Nanobody substitutions against an AraC-type arabinose-binding/dimerisation domain

Target sequence: MIDLKIKHHFSGREYAKEMTLPARHYAETHSHNFDHLSILARGTVTVTIDGVEEMHVGPTCITIRAGQVHHIEALTDSVWFCVHAHEGTDPDKVDSVLIKEA

Starting binder sequence: QVQLVESGGGLVQPGGSLRLSCAASGFTFSDYSMNWVRQPPGKGLEWVSGIYKLTDFQTYADSVEGRFTIIRDNDKKMVYLQMTSLKTEDTAVYYCAREDREYKGVGLIELQVEGQGTQVTVSS

The predicted pose of the binder on its target:
Amino acid sequence: MIDLKIKHHFSGREYAKEMTLPARHYAETHSHNFDHLSILARGTVTVTIDGVEEMHVGPTCITIRAGQVHHIEALTDSVWFCVHAHEGTDPDKVDSVLIKEA
Amino acid sequence: QVQLVESGGGLVQPGGSLRLSCAASGFTFSDYSMNWVRQPPGKGLEWVSGIYKLTDFQTYADSVEGRFTIIRDNDKKMVYLQMTSLKTEDTAVYYCAREDREYKGVGLIELQVEGQGTQVTVSS
């Protein structure tokens, strides 16, 4: 029901998935085939990776290793980016390359 | 068995102060973020304030920011709500609530209300 207002940004060499997460909401992210950066552009969140929970205050940047799932809980209204090396430009195909199949 | 017992409510005039208390038992208190929610007469539950489990990070609804302070004491397993500059609009049953720890998908963080609440009435 919640709209994360997802925006896809392609440079031809990088891909950024932008998400807006309102205060007191959570999101579970997918594990990925490659290491990537997650940028908390604005807000305060908690991030749980492999059962370890840490609070982050934006702006900040976190490296996520291949295979890691991260759970995000927004303590305040937050804007989050996942940034990947990626040369494609098609939003309909990007997940098939980046997201690890279970 | 999770138990949350609220107390400290009462009748107060506008501009007055009250301190609400919540005694928690039946779970590892320090593992959970804790919140206050309230139910005004004839309305649903509305979130008031939260305090994060790992630090003293506090959040407030816009309507109470600057007037209310949430406090936790992990040793005593207590949560408090210090209320000042009370308004008639603050009249409600106040509940403390534990955060649900379910992490599937995307959604609103759900709060577990277990107690009977404590009545706050602000009236001239």

The target is an AraC-type arabinose-binding/dimerisation domain-containing protein from Burkholderiales, and the binder is a nanobody of 124 residues. Residues are numbered sequentially along each chain shown, without an antibody numbering scheme. Every structure here is a model, and every verdict on binding is computed from the modeled interface rather than measured.

The site lies mostly on the target's strands, taking in the stretch from Arg24 to Glu28 along with Thr44, Thr46, Glu53, Met55, His71 and Glu73. Target loops contribute Ile2, Leu4, Leu75 and Thr76. In the starting design, binder residues 52 to 57 cover the area around target Glu53, Met55 and Leu75, while binder residues 104 to 109 run alongside target residues 24 to 28 and form backbone hydrogen bonds with them. Each candidate is made from the best design so far, called the incumbent, and is compared with it.

Q: What does K53Y do to the starting design?

A: The substitution is computed to be favorable. Binder Lys53 forms a salt bridge with target Glu53, which happens to share its number. Tyr53 gives up the charge pairing, but it hydrogen bonds to the same glutamate and also packs against it. A plausible reading is that a fairly rigid ring, offering both surface contact and a hydrogen bond, serves better here than a flexible charged chain. This candidate becomes the incumbent.

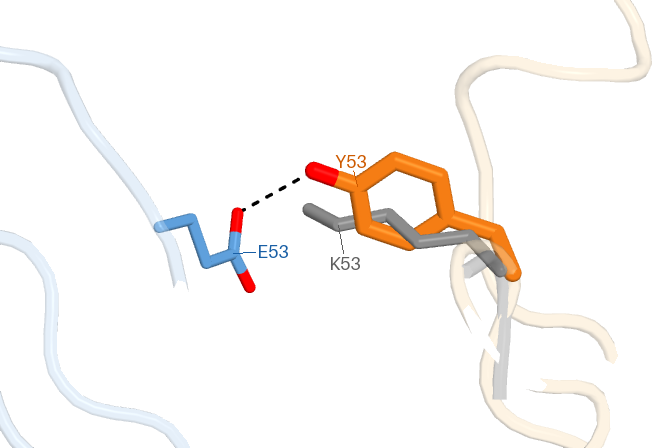
K53Y is shown beside target Glu53, with the old side chain in gray, the new one in orange and the target residue in blue. The close-ups each come from a single predicted structure, whose polar contacts are dashed; the description keeps to bonds found in a majority of the models.

Q: How does a candidate carrying both F57I and L108F fare?

A: It comes out far behind in the prediction. In the incumbent, binder Phe57 lies against target Thr44, Met55, Leu75 and Thr76, and binder Leu108 touches target Arg24 and His25. The candidate cannot be placed reliably on the target, so its contacts are unknown. Isoleucine may cover too little of the patch under Phe57, or phenylalanine may crowd position 108, but the two effects cannot be separated. Neither substitution is kept.

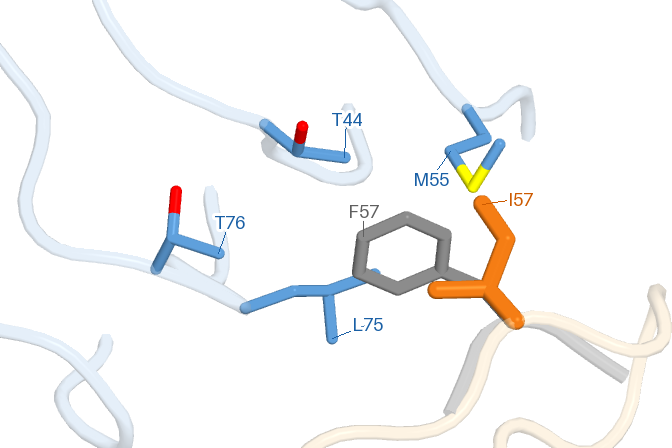
F57I is laid onto the incumbent's pose, with target Thr44, Met55, Leu75 and Thr76.

Q: What follows from D31K?

A: It is predicted to be neutral, and the incumbent stays. Neither aspartate nor lysine at binder position 31 keeps up a contact with the target. Reversing a charge is a substantial chemical change, but this one probably sits too far from any partner to matter.

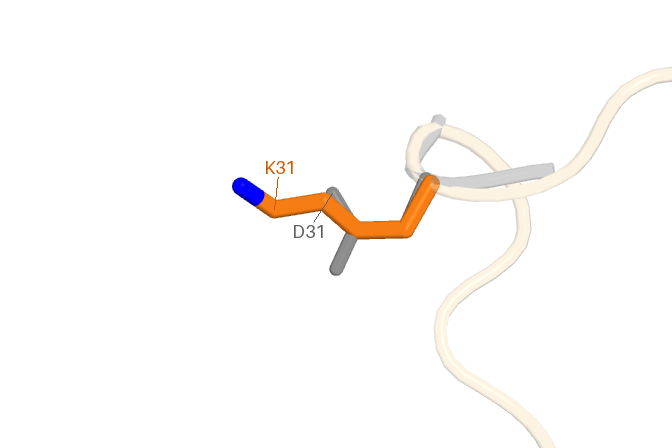
D31K is shown with no target residue near enough to be drawn.

Q: How does Y52F compare with the incumbent?

A: It is computed to be unfavorable. Binder Tyr52 packs against target Thr46, Glu53, Met55 and Leu75 and hydrogen bonds to Glu53. Phe52 retains Thr46, Met55 and Leu75 but loses both interactions with the glutamate. Since the two side chains differ only by a hydroxyl, that group's link to Glu53 is the likely source of tyrosine's advantage. Tyr52 stays.

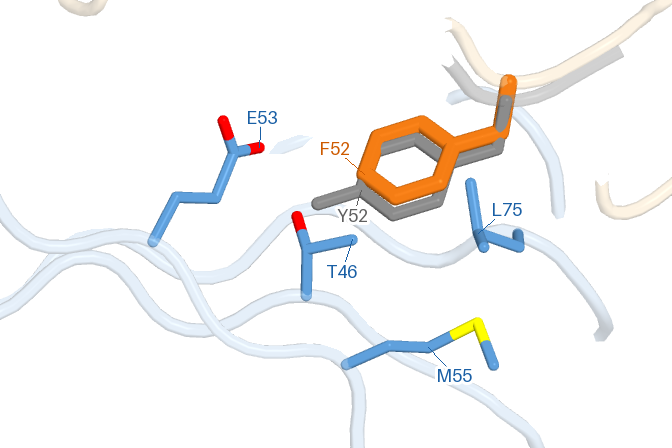
Y52F is shown among target Thr46, Glu53, Met55 and Leu75.

Q: What is the effect of L54H?

A: The substitution is predicted to be strongly deleterious and is dropped. Binder Leu54 rests against target Glu53, whereas the histidine candidate has no dependable modeled position. Histidine might seem a reasonable neighbor for a glutamate, but its flat, polar ring may fail to reproduce the fit of leucine. There are no new contacts to confirm this.

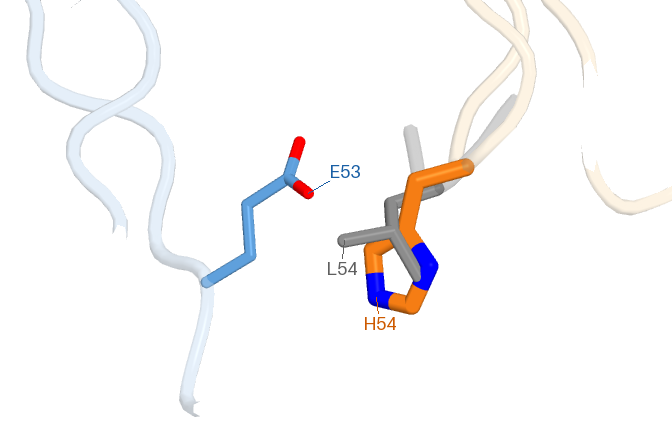
L54H is shown next to target Glu53.

Q: Where does Y52Q place the candidate?

A: It comes out behind in the prediction. Binder Gln52 still touches target Thr46 and Leu75, but it lacks tyrosine's packing against Glu53 and Met55 and its hydrogen bond to Glu53. Nearby, binder Thr59 also loses contact with target Leu75. The ability to hydrogen bond is apparently insufficient without a ring to fill the space and position the polar group. The incumbent is unchanged.

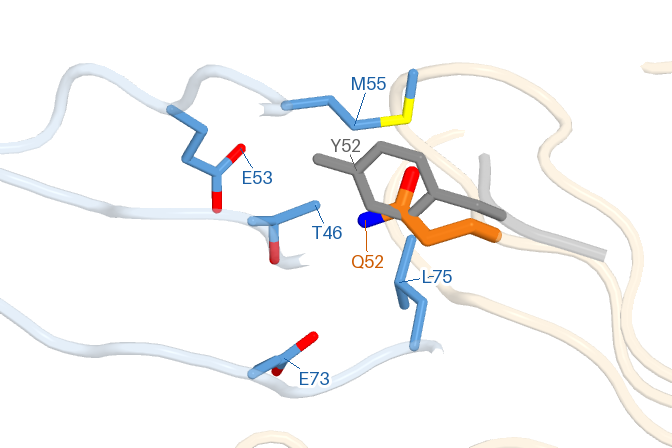
Y52Q is shown with target Thr46, Glu53, Met55, Glu73 and Leu75.

Q: What happens when V106F and G107F are made together?

A: The pair is computed to be highly unfavorable. Binder Val106 sits among target Ile2, Leu4 and Ala27, and binder Gly107 makes a backbone-to-backbone hydrogen bond with target Tyr26. With two phenylalanines, no trustworthy complex emerges. The added bulk may hold the backbones apart, although either substitution could be responsible. Both are discarded.

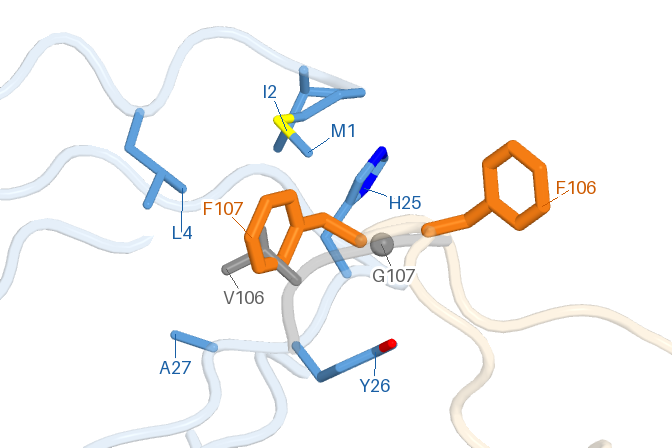
V106F and G107F are shown with target Met1, Ile2, Leu4, His25, Tyr26 and Ala27.

Q: How does the design respond to T59K?

A: The prediction puts it far behind the incumbent. Binder Thr59 packs against target Leu75, and the lysine candidate's placement is too uncertain to read contacts from. A long, charged side chain is plausibly a poor match for a leucine surface that a compact threonine can touch. Thr59 is retained.

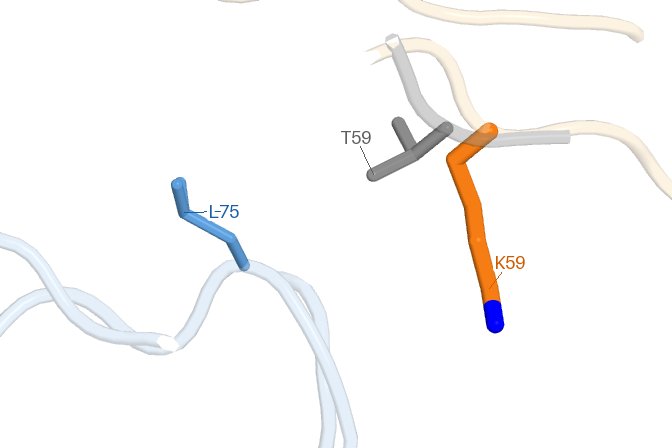
T59K is shown beside target Leu75.

Q: What comes of combining L54H with I109Q?

A: This candidate is predicted to be strongly deleterious and is set aside. In the incumbent, binder Leu54 touches target Glu53, while binder Ile109 packs against target Arg24, His25, Tyr26 and Glu73 and shares a backbone hydrogen bond with Arg24. The candidate yields no reliable arrangement. Because L54H alone already causes a large setback, the result says little about glutamine at 109.

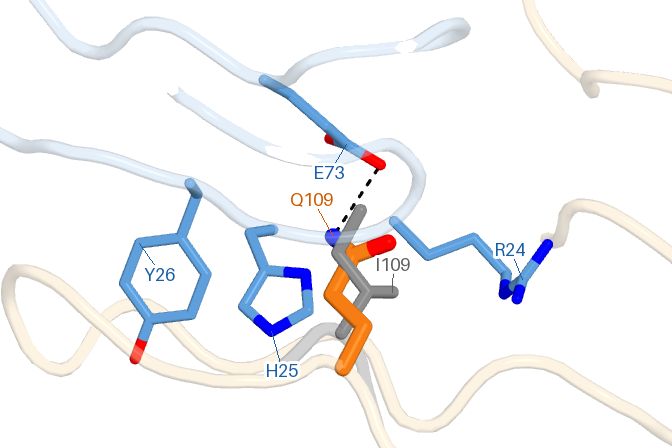
I109Q is shown with target Arg24, His25, Tyr26 and Glu73.

Q: How does Y53D fare?

A: It is computed to be unfavorable by a wide margin. Binder Tyr53 offers target Glu53 packing and a hydrogen bond, and with aspartate the model finds no convincing way to seat the binder. Repulsion between two carboxylates is a likely cause, consistent with both lysine and tyrosine doing better here. Tyr53 stays.

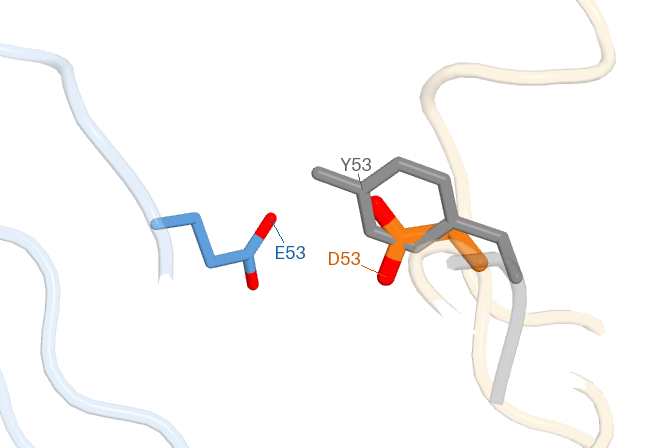
Y53D is shown next to target Glu53.

Q: What does Y52R do?

A: It comes out far behind in the prediction and is not kept. Binder Tyr52 spans target Thr46, Glu53, Met55 and Leu75, but the contacts of Arg52 cannot be established. Arginine could in principle pair with the glutamate, yet much of this patch is nonpolar. Taken with the phenylalanine and glutamine candidates, the result suggests that the position benefits from both the ring and the hydroxyl of tyrosine.

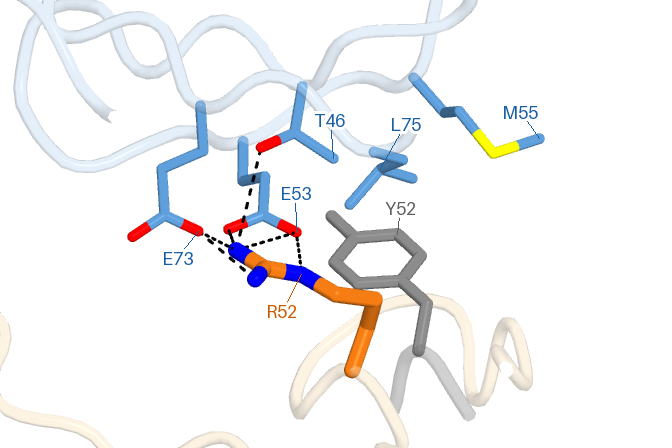
Y52R is shown among target Thr46, Glu53, Met55, Glu73 and Leu75.

Q: What is the outcome of V106S?

A: The substitution is predicted to be severely deleterious. Binder Val106 meets a nonpolar cluster of target Ile2, Leu4 and Ala27, and the serine candidate has no well-defined place on the target. Being smaller and polar, serine probably leaves that cluster poorly covered, which points to valine as a hydrophobic anchor. The incumbent stands.

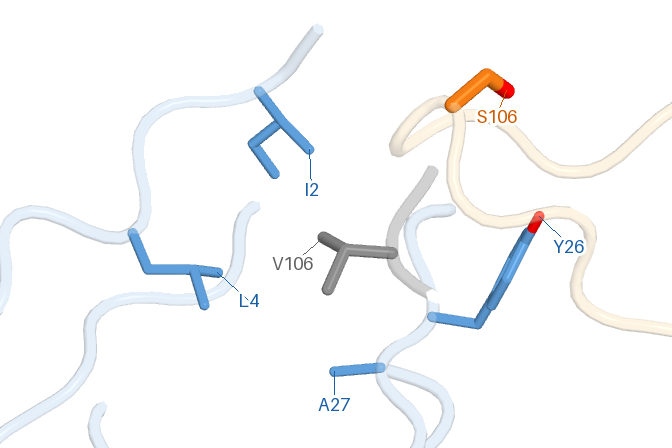
V106S is laid onto the incumbent's pose, with target Ile2, Leu4, Tyr26 and Ala27.

Q: How does V106S fare when paired with I109V?

A: The pair comes out far behind in the prediction and is dropped. No dependable complex shows what becomes of the nonpolar contacts of binder Val106, or of the packing and backbone bond of binder Ile109. V106S is enough to produce such a result by itself, so valine at 109 cannot be judged from this candidate.

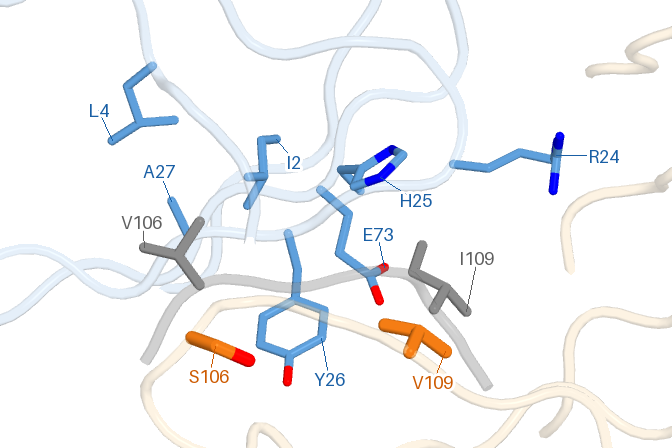
V106S and I109V are laid onto the incumbent's pose, with target Ile2, Leu4, Arg24, His25, Tyr26, Ala27 and Glu73.

Q: What is the effect of Y103W?

A: The candidate comes out about level in the prediction. In the incumbent, binder Tyr103 packs against target Tyr26 and His71, whereas Trp103 touches only Tyr26. The larger ring brings no new partner, and the contacts do not explain why losing His71 costs so little. Tryptophan is not adopted.

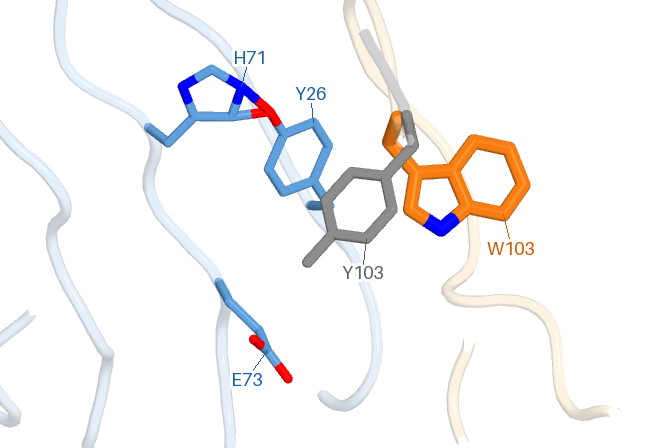
Y103W is shown with target Tyr26, His71 and Glu73.

Q: Where does I109Y leave the design?

A: It is computed to be highly unfavorable. Binder Ile109 fits against target Arg24, His25, Tyr26 and Glu73 while its backbone bonds to Arg24. The tyrosine candidate cannot be positioned with any certainty. Its long ring may be too large to fit while the backbones remain paired. The incumbent is retained.

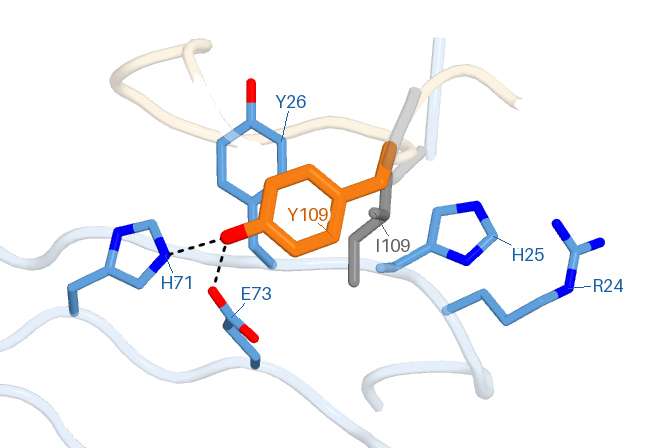
I109Y is shown with target Arg24, His25, Tyr26, His71 and Glu73.

Q: How does Y103K compare with the incumbent?

A: It is predicted to be beneficial. Binder Lys103 preserves tyrosine's packing against target Tyr26 and His71, and adds both packing and a salt bridge with target Glu73. Binder Ile109 loses its contact with target Tyr26 along the way. Lysine's hydrocarbon stem appears to stand in for the ring while its charged tip pairs with the glutamate, something neither tyrosine nor tryptophan can do. This candidate, carrying K53Y and Y103K, becomes the incumbent.

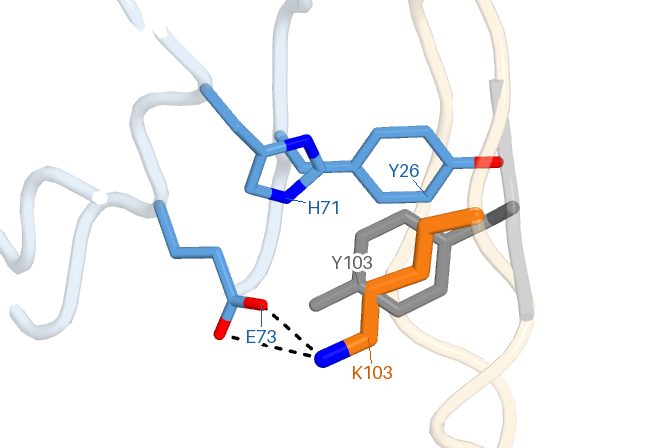
Y103K is shown with target Tyr26, His71 and Glu73.

Q: What happens when L108S and I109V are made together?

A: The candidate comes out ahead in the prediction and becomes the incumbent. Binder Leu108 touches target Arg24 and His25, while Ser108 touches only His25. Binder Val109 keeps isoleucine's backbone bond to target Arg24 and its packing against Arg24 and Glu73, but gives up His25. A backbone hydrogen bond from binder Lys104 to target Tyr26 also disappears. These losses do not explain the gain. Smaller side chains may let the segment settle more comfortably, but neither substitution can be credited alone.

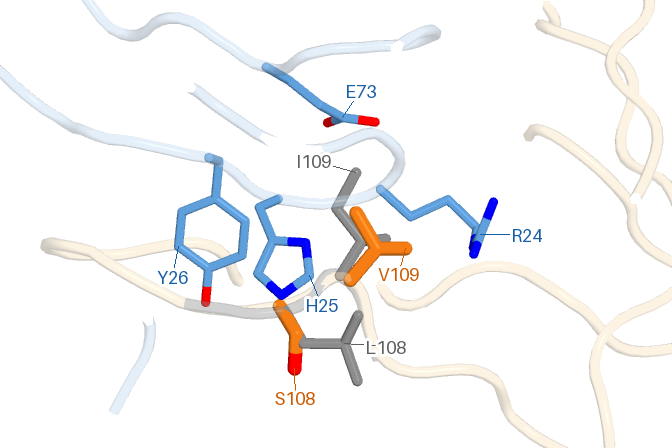
L108S and I109V are shown with target Arg24, His25, Tyr26 and Glu73.

The best design of the series carries K53Y, Y103K, L108S and I109V. It comes out far ahead of the starting design in the prediction, with moderate confidence in its modeled interface.

Final binder sequence: QVQLVESGGGLVQPGGSLRLSCAASGFTFSDYSMNWVRQPPGKGLEWVSGIYYLTDFQTYADSVEGRFTIIRDNDKKMVYLQMTSLKTEDTAVYYCAREDREKKGVGSVELQVEGQGTQVTVSS

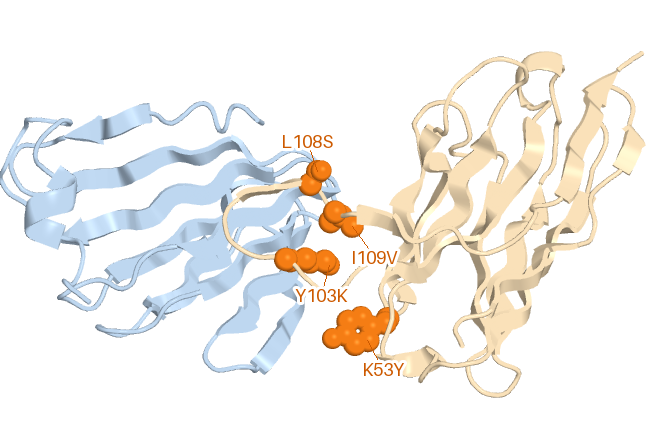
The whole final complex is shown with the target in pale blue, the binder in pale orange and the side chains that differ from the start as orange spheres.

The predictions favor a binder that gives the target's Glu53 and Glu73 partners able to combine packing with a polar interaction. Target Glu53 is best served by hydrogen bonds from binder Tyr52 and Tyr53, with Leu54 alongside, and target Glu73 by a salt bridge from binder Lys103. Charge matching alone is an incomplete guide, since tyrosine is preferred to lysine at 53 and the reverse holds at 103.

They also favor keeping the target's nonpolar surfaces covered, with binder Val106 on target Ile2, Leu4 and Ala27, and binder Thr59 on target Leu75. Binder Phe57 covers the patch around target Met55 and Leu75, though its contribution is not isolated. Binder Gly105, Gly107 and Val109 pair with the backbone of target Glu28, Tyr26 and Arg24, and the compact combination of Ser108 and Val109 suits the end of this segment.

In the binder, the predictions argue against an acidic residue at 53, loss of the ring or hydroxyl at 52, histidine at 54, lysine at 59, a small polar residue at 106, and added aromatic bulk along positions 106 to 109, most clearly at 109.